Antibody variants against a DNA ligase from Eubacteriales

The target is a DNA ligase from Eubacteriales, or possibly one domain of it: MLKQPERESRNVNDFFYEMEGRQIQKMNKVLAGVELTKAEERTLMWLAGWEESTVDHLLSVIEKTARIRAEKKGGYAHK

The starting antibody Fv, numbered sequentially along each chain: VH: QITLKESGPTLVKPTQTLTLTCTVSGFSLTHAEVHWIRQPPGKALEWLGVINPAGVATYNAAFMSRLTITKDNSKNQVVLTMNNMDPVDTATYYCARVGGPEGAFDYWGQGTLVTVSS VL: DIQMTQSPSSLSASVGDRVTITCKASQDIDKYLAWYQQKPGKAPKLLIYDASTRFTGVPDRFSGSGYGTDFTFTISSLQPEDIATYFCQQQDSYPYTFGQGTKLEIK

Modelled complex:
């Protein structure tokens, strides 16, 4: 589980903190149950600071890949 | 080619506000961080803060009350504002890029010496 | 804040010598340590990041090693153009902090 670090902020930093929190929540949902290395966590935390559309598209690719792997392994379709 | 260049005044009086502009080329401000670092004469480098791809800044707590970092992606500019300057703030000011999660400064501007004196 | 203690503060060596500089962090920073070269009047240049990874275009005589708190930077065969100040930077957490530097001179 990715954890949002505590950050001191001003008005602009409050907006970033809220956005970062949303990005981390999306990542944790998509990556639920995945054990992450420290390097993987640093990369994901760095990406949490990017535009939301960039992160959304990356997570979409990850979800599609996971569905394909589950269909091959279990032999049934996802929704 | 990636470049960064600092511009702004080189002499500032005590209590005045310093404004420095970092103009970048060869990369998008939406795909990299830009940091501000200063080096007082004969001393170690000091990290001041960063602005991330989304346009949000994080500051070193030691300077946070006096710093503002902003950017304009379309102008390729990052702006440092530092209030209430003091002679101890005399330093060479650099902007530098972080292009990935490693947190190392891969490209630096040439730096600009800012002298704070009466 | 993570303190970076660098030694020696200055070093004099001959062309062709092996040069070693150390950097110690006040807490565990994993592999997240960078090394820079700074010539007088110039901006720093990145040489090594993640303790041992050479930045693009950096000659292979420059190397780094270490993990945790103790890090080493080595120039395997000193060249005349290597006269500079070298310093480390922890890449682990904000605020990023730097060693005081090692001034390298040629005998």
């Amino acid at each position: 589980m990715l954890k949002q670090p505590e950050r001191e902020s001003r008005n602009v930093n409050d907006f970033f903190y809220e956005m970062e929190g949303r990005q981390i929540q999306k990542m944790n949902k998509v990556l639920a149950g995945v054990e992450l290395t420290k390097a993987e966590e640093r990369t994901l935390m760095w990406l949490a600071g990017w535009e939301e559309s960039t992160v959304d598209h990356l997570l979409s690719v990850i979800e599609k890949t996971a569905r394909i792997r589950a269909e091959k392994k279990g032999g049934y379709a996802h929704k | 080619q990636i470049t960064l260049k600092e511009s702004g005044p080189t002499l500032v009086k005590p209590t005045q506000t310093l404004t420095l502009t970092c103009t970048v080329s060869g990369f998008s401000l939406t795909h990299a961080e830009v940091h501000w670092i200063r080096q007082p004469p004969g001393k170690a480098l000091e990290w001041l803060g960063v602005i991330n791809p989304a346009g949000v800044a994080t500051y070193n707590a030691a300077f946070m009350s006096r710093l503002t970092i902003t950017k304009d992606n379309s102008k390729n500019q990052v702006v440092l504002t530092m209030n209430n300057m003091d002679p101890v703030d005399t330093a060479t000011y650099y902007c530098a890029r972080v292009g990935g999660p490693e947190g190392a400064f891969d490209y630096w501007g040439q730096g600009t010496l800012v002298t704070v004196s009466s | 804040d993570i303190q970076m203690t660098q030694s020696p503060s200055s070093l004099s060596a001959s062309v062709g010598d092996r040069v070693t500089i150390t950097c110690k962090a006040s807490q565990d920073i994993d592999k997240y340590l960078a090394w820079y070269q700074q010539k007088p009047g110039k901006a720093p240049k990145l040489l090594i990041y993640d303790a041992s990874t050479r930045f693009t275009g950096v000659p292979d005589r420059f190397s780094g090693s270490g993990y945790g708190t103790d890090f080493t930077f080595t120039i395997s065969s000193l060249q005349p153009e290597d006269i500079a100040t070298y310093f480390c930077q922890q890449q682990d957490s904000y605020p990023y902090t730097f060693g005081q530097g090692t001034k390298l001179e040629i005998k």

All structures and outcomes here are computed predictions, untested by experiment.

The first trial makes the heavy-chain edit Ala57Ser in CDR-H2, and it ranks about level with the starting design, which serves as the reference. Alanine grazes target Val12 and Asn13, while serine grazes target Asn11. The added hydroxyl appears to find no useful partner, and the edit is not kept.

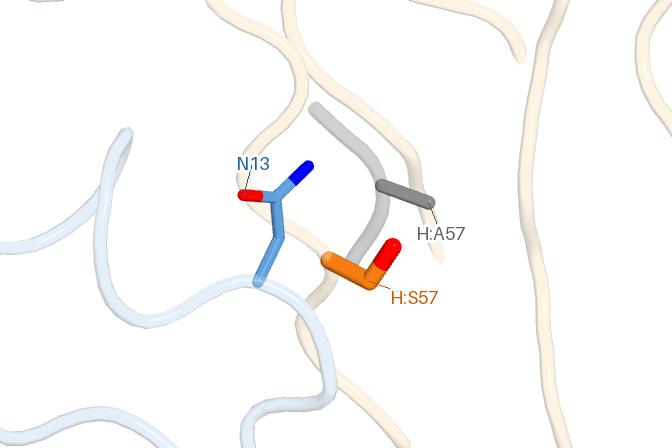
Heavy-chain Ala57Ser near target Asn13, with the old side chain gray, the new one orange and the target blue. Each close-up shows one of several predicted models, with close polar atoms joined by dashes; the text counts only contacts that most of the models share.

Light-chain Gln91Asp, in CDR-L3, scores below the reference. The glutamine's backbone hydrogen-bonds to target Arg42, whereas the variant cannot be placed reliably on the target. An acid might seem a natural partner for arginine, but no dependable contacts are available to explain the result.

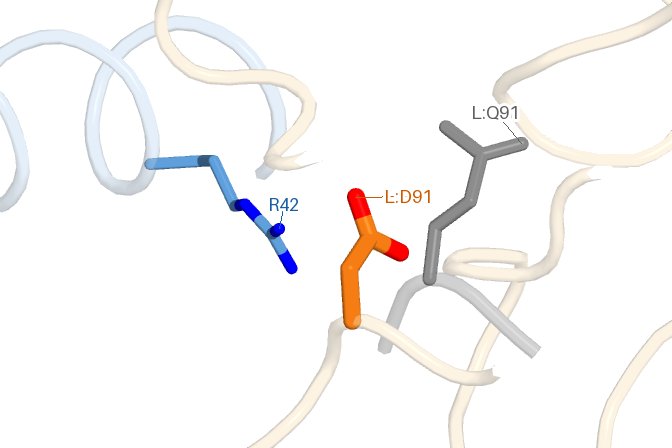
Light-chain Gln91Asp beside target Arg42.

Light-chain Tyr32Leu, in CDR-L1, is expected to hurt. Tyrosine lies against target Arg42, and with leucine the binding mode becomes uncertain. A flat aromatic ring probably suits the arginine's guanidinium group better than a branched aliphatic chain does.

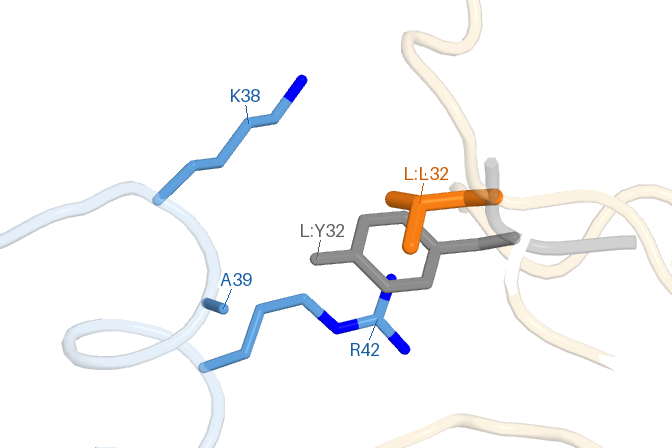
Light-chain Tyr32Leu with target Lys38, Ala39 and Arg42.

The next trial combines heavy-chain Pro53Met, Ala57Leu and Pro101Gln with light-chain Asp92Gln, and the predicted effect is strongly negative. In the reference, heavy-chain Pro53 in CDR-H2 rests on target Trp50, heavy-chain Pro101 in CDR-H3 meets target Thr43 and Trp46, and the backbone of light-chain Asp92 bonds to target Arg42. The variant has no trustworthy placement. Losing rigid proline rings beside tryptophans is a plausible cause, though no edit is isolated.

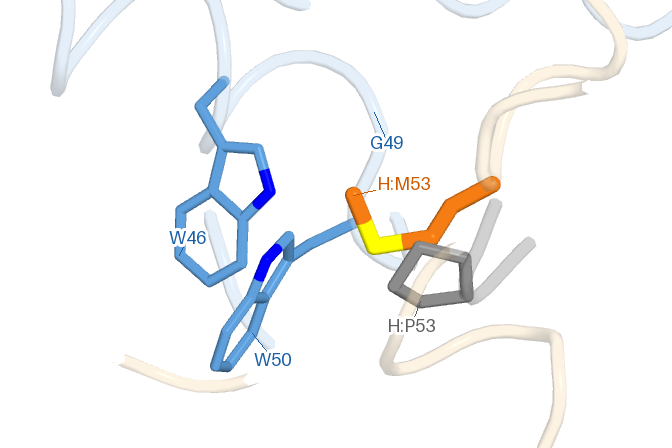
Heavy-chain Pro53Met with target Trp46, Gly49 and Trp50.

On its own, heavy-chain Pro53Tyr ranks far worse than the reference. The proline's contact with target Trp50 gives way to a poorly defined complex. Proline is compact and restricts its backbone, so a bulky replacement may disturb both the fit and the shape of the loop.

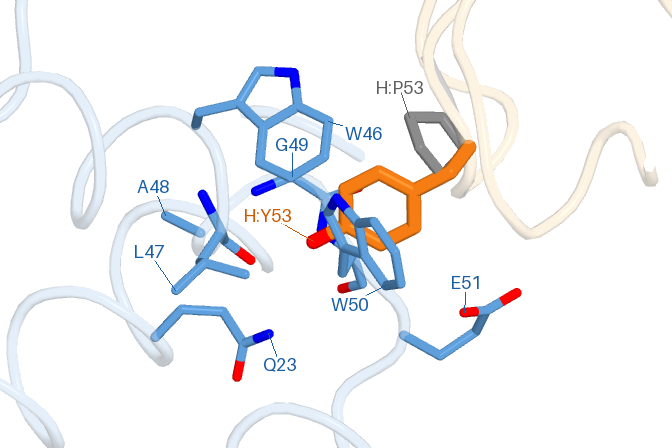
Heavy-chain Pro53Tyr laid onto the reference pose, with target residues including Trp46, Gly49 and Trp50.

Heavy-chain Gly100Leu with light-chain Asp92Gln is strongly disfavored by the calculation. Both original residues make backbone hydrogen bonds, the CDR-H3 glycine to target Trp46 and the CDR-L3 aspartate to target Arg42. No reliable arrangement emerges for the variant. Leucine may crowd a turn that relies on glycine, but either edit could be responsible.

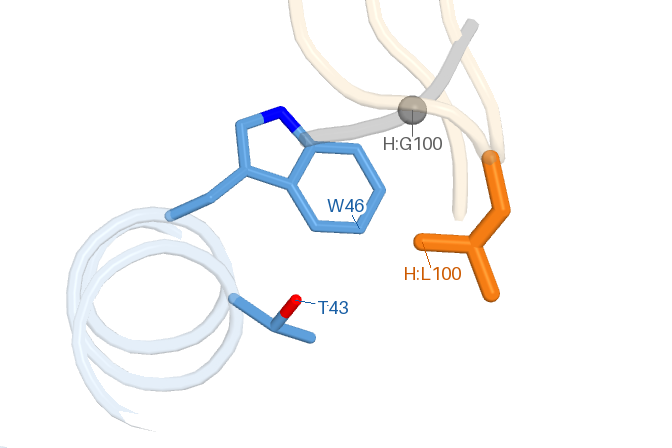
Heavy-chain Gly100Leu near target Thr43 and Trp46.

Heavy-chain Asn52Glu and Val56Leu, together with light-chain Tyr32Phe and Gln91Trp, score above the reference. In CDR-H2, leucine extends valine's contact with target Phe16 to Arg7, Tyr17 and Glu20. The glutamate trades a faint contact with target Gly49 for a salt bridge to target Arg7, although it sits near the like charge of target Glu20. In the light chain, phenylalanine touches target Lys38 as well as Arg42, and tryptophan leans on that arginine while keeping the backbone bond.

Elsewhere, heavy-chain His31 gains a hydrogen bond to target Glu51, while heavy-chain Pro53 and Glu102 lose their respective contacts with target Trp50 and Arg42. Broader packing may outweigh these losses. With all four edits, this variant becomes the reference.

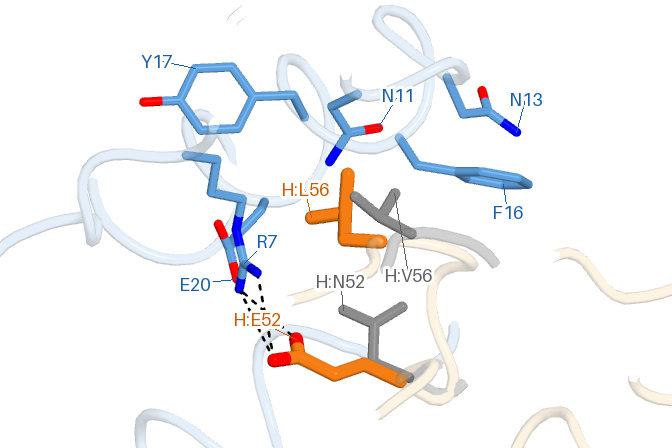
Heavy-chain Val56Leu and Asn52Glu near target Arg7, Phe16, Tyr17 and Glu20, with the old binder laid onto the new pose.

The heavy-chain reversion Glu52Asn, paired with light-chain Trp91Ala, has a positive predicted effect. Asparagine gives up the salt bridge, escapes the neighboring negative charge and settles against target Gly49. Heavy-chain Pro53 now meets target Gly49 and Trp50, and heavy-chain Ala54 also reaches that tryptophan, though the bond from heavy-chain His31 to target Glu51 disappears. Light-chain Ala91 keeps the backbone bond to target Arg42, suggesting that a large side chain is unnecessary there. Both edits pass into the reference.

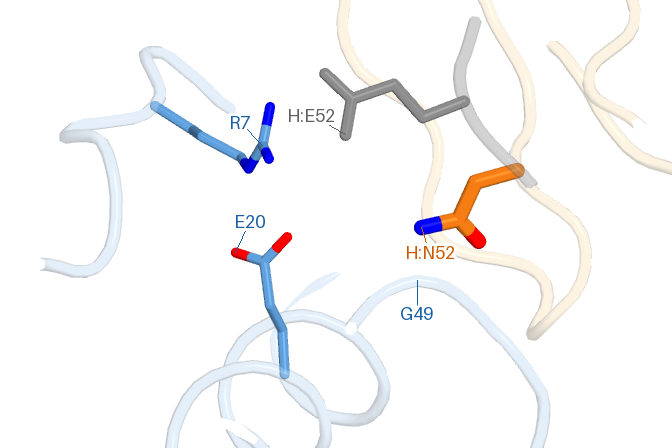
Heavy-chain Glu52Asn with target Arg7, Glu20 and Gly49.

Light-chain Tyr96Asn, in CDR-L3, leaves the ranking essentially unchanged. Tyrosine only brushes target Arg42 and asparagine has no lasting contact, so the position seems peripheral. The reference keeps tyrosine.

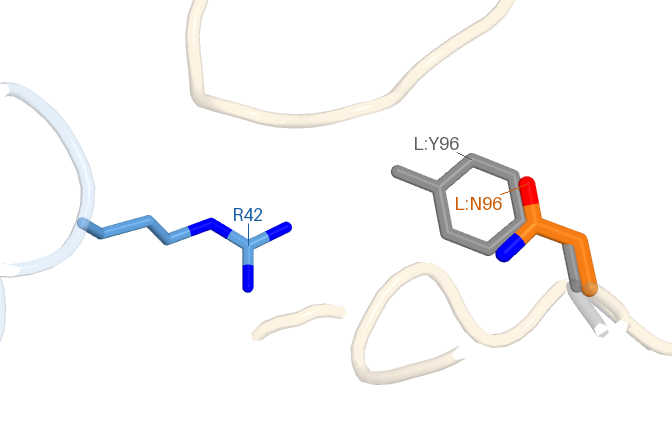
Light-chain Tyr96Asn near target Arg42.

A trial of heavy-chain Pro53Glu, Ala57Asp, Tyr59Phe and Pro101Met scores far below the reference. Before the edits, heavy-chain Ala57 and Tyr59 have little contact with the target, whereas heavy-chain Pro53 covers target Gly49 and Trp50, and heavy-chain Pro101 fits against target Arg42, Thr43 and Trp46. The new contacts are too uncertain to read. Suspicion again falls on the lost prolines, although the added acids may contribute.

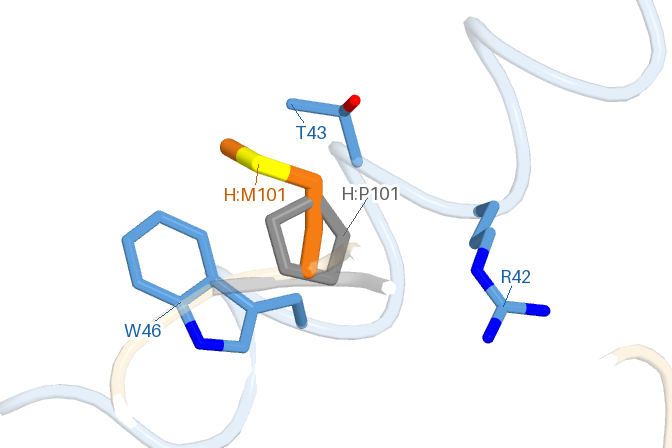
Heavy-chain Pro101Met with target Arg42, Thr43 and Trp46.

Heavy-chain Thr30Tyr, Glu33Trp and Gly55Arg, with light-chain Tyr94Gln, are expected to hurt. In CDR-H1, tyrosine loses threonine's contact with target Glu51, while tryptophan keeps glutamate's contact with target Trp46 and adds Gly49. The arginine lies against target Phe16 and forms a salt bridge with target Glu51. The light-chain position has no stable contact either way. However, heavy-chain Ala54 and Pro101 lose packing against target Trp50 and Arg42, respectively, so the added bulk may unsettle the existing fit.

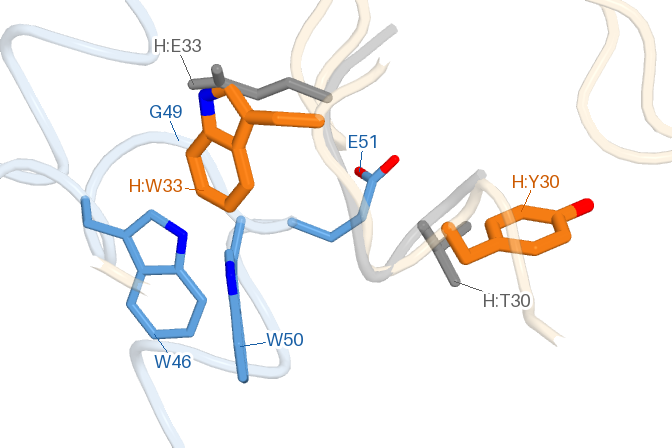
Heavy-chain Glu33Trp and Thr30Tyr with target Trp46, Gly49, Trp50 and Glu51.

With heavy-chain Thr30Tyr and Glu33Met, the design ranks far worse. The new residues touch target Glu51 and Trp46, as the old ones do. Heavy-chain Ala54 leaves target Trp50, and light-chain Asp92 gains a backbone bond to target Arg42. These modest changes do not explain so large a drop.

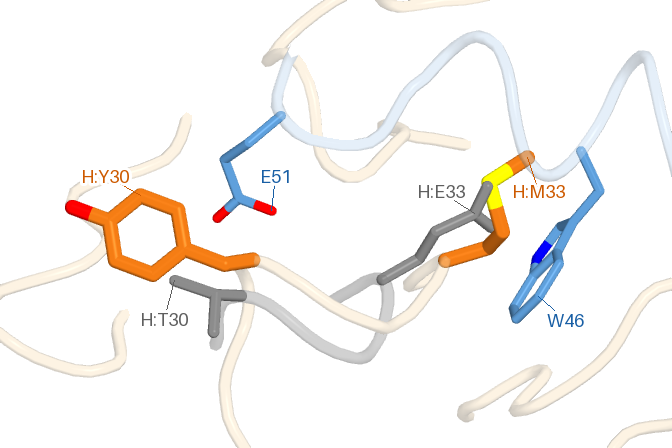
Heavy-chain Thr30Tyr and Glu33Met beside target Trp46 and Glu51.

For heavy-chain His31Leu and Ala54Met, the predicted effect is roughly neutral. Leucine takes over histidine's contact with target Trp50. Methionine preserves alanine's backbone bond to target Gly49 and its contact with Trp50, and also reaches target Phe16, Met19 and Glu20. Wider contact brings no evident gain here, and neither edit is retained.

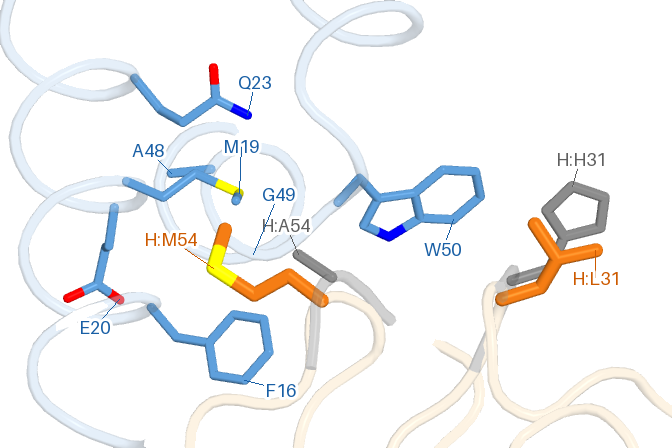
Heavy-chain Ala54Met and His31Leu with target residues including Phe16, Met19, Gly49 and Trp50.

Heavy-chain Pro53Tyr with Ala54Asn is disfavored by the calculation. This time tyrosine finds a place, keeping proline's partners and hydrogen-bonding to the backbone of target Trp46. Asparagine bonds to target Gly49, but alanine's backbone-to-backbone pairing is gone. Heavy-chain Asn52 also loses target Gly49, and heavy-chain Leu56 loses target Phe16 and Glu20. The loop seems to accommodate the edits at the expense of their neighbors.

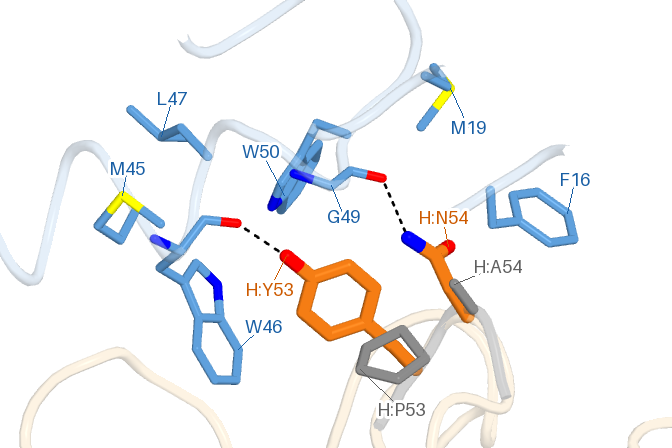
Heavy-chain Pro53Tyr and Ala54Asn near target Phe16, Trp46, Gly49 and Trp50, with the old binder laid onto the new pose.

Heavy-chain Thr58Leu, in CDR-H2, scores far above the reference. Threonine hydrogen-bonds to target Arg7, whereas leucine nestles against Asn13, Phe16 and Tyr17 on a target helix. The pose shifts, bringing heavy-chain Asn52 onto target Phe16 and moving heavy-chain Leu56 from target Glu20 to Phe15 and Met19. Burying this largely nonpolar face is probably worth more than the lost polar bond. The variant becomes the reference.

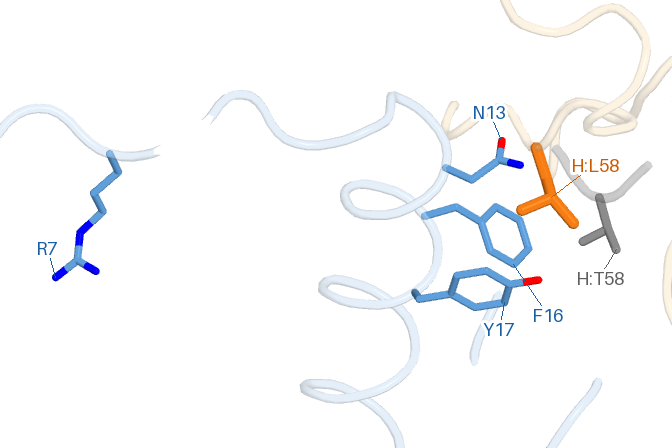
Heavy-chain Thr58Leu with target Arg7, Asn13, Phe16 and Tyr17.

Combining heavy-chain Glu33Ala and Val98Asp with light-chain Phe32Ala and Ala91Val has a negative predicted effect. Both heavy-chain positions lose target Trp46, and both light-chain positions lose target Arg42, as does heavy-chain Pro101. A new salt bridge from light-chain Asp50 to that arginine apparently cannot make up for the missing contacts.

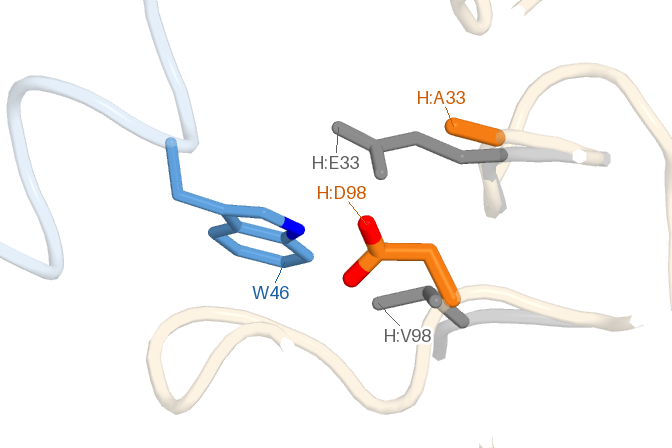
Heavy-chain Val98Asp and Glu33Ala beside target Trp46.

Heavy-chain Asn52Leu, Leu58Ala and Gly103Trp, with light-chain Phe32Glu, rank far worse than the reference. Heavy-chain Leu52 and Ala58 still touch target Phe16, but their predecessors' contacts with target Gly49, Asn13 and Tyr17 vanish. The tryptophan reaches target Met45 and Trp46. Light-chain Glu32 and Asp50 form salt bridges with target Arg42, while light-chain Asp30 loses its bridge to target Lys38. Trimming heavy-chain Leu58 is a likely contributor, though its share cannot be separated.

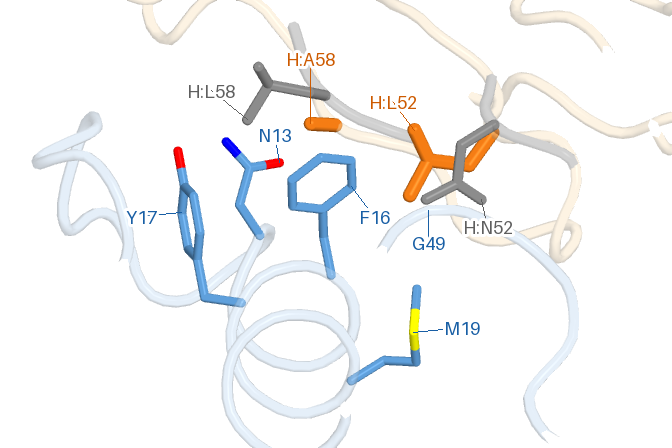
Heavy-chain Leu58Ala and Asn52Leu with target Asn13, Phe16, Tyr17, Met19 and Gly49.

The best design of the series carries heavy-chain Val56Leu and Thr58Leu with light-chain Tyr32Phe and Gln91Ala. It ranks far better than the start and has a confidently predicted interface: VH: QITLKESGPTLVKPTQTLTLTCTVSGFSLTHAEVHWIRQPPGKALEWLGVINPAGLALYNAAFMSRLTITKDNSKNQVVLTMNNMDPVDTATYYCARVGGPEGAFDYWGQGTLVTVSS VL: DIQMTQSPSSLSASVGDRVTITCKASQDIDKFLAWYQQKPGKAPKLLIYDASTRFTGVPDRFSGSGYGTDFTFTISSLQPEDIATYFCQQADSYPYTFGQGTKLEIK

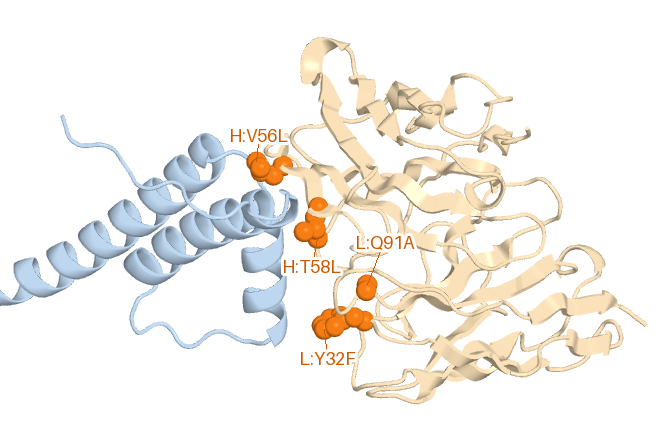
The whole complex, with the target pale blue, the binder pale orange and side chains that differ from the start as orange spheres.

Against this target, the predictions favor nonpolar coverage of the helix around target Phe16 by leucines at heavy-chain positions 56 and 58, with the clearest evidence at 58. They also favor keeping heavy-chain Pro53 against target Gly49 and Trp50, the backbone bond from heavy-chain position 54 to that glycine, and heavy-chain Glu33, Val98 and Pro101 around target Trp46. Target Arg42 appears best served by an aromatic ring at light-chain position 32 and by backbone hydrogen bonds from CDR-H3 and light-chain position 91, where alanine suffices.

Variants that replace either proline, add bulk at heavy-chain positions 30 and 33 together, or put an acid at light-chain position 32 or 91 are disfavored, although much of that evidence comes from combined edits. An extra salt bridge or a larger side chain is not expected to help when it costs the close fit around these target residues.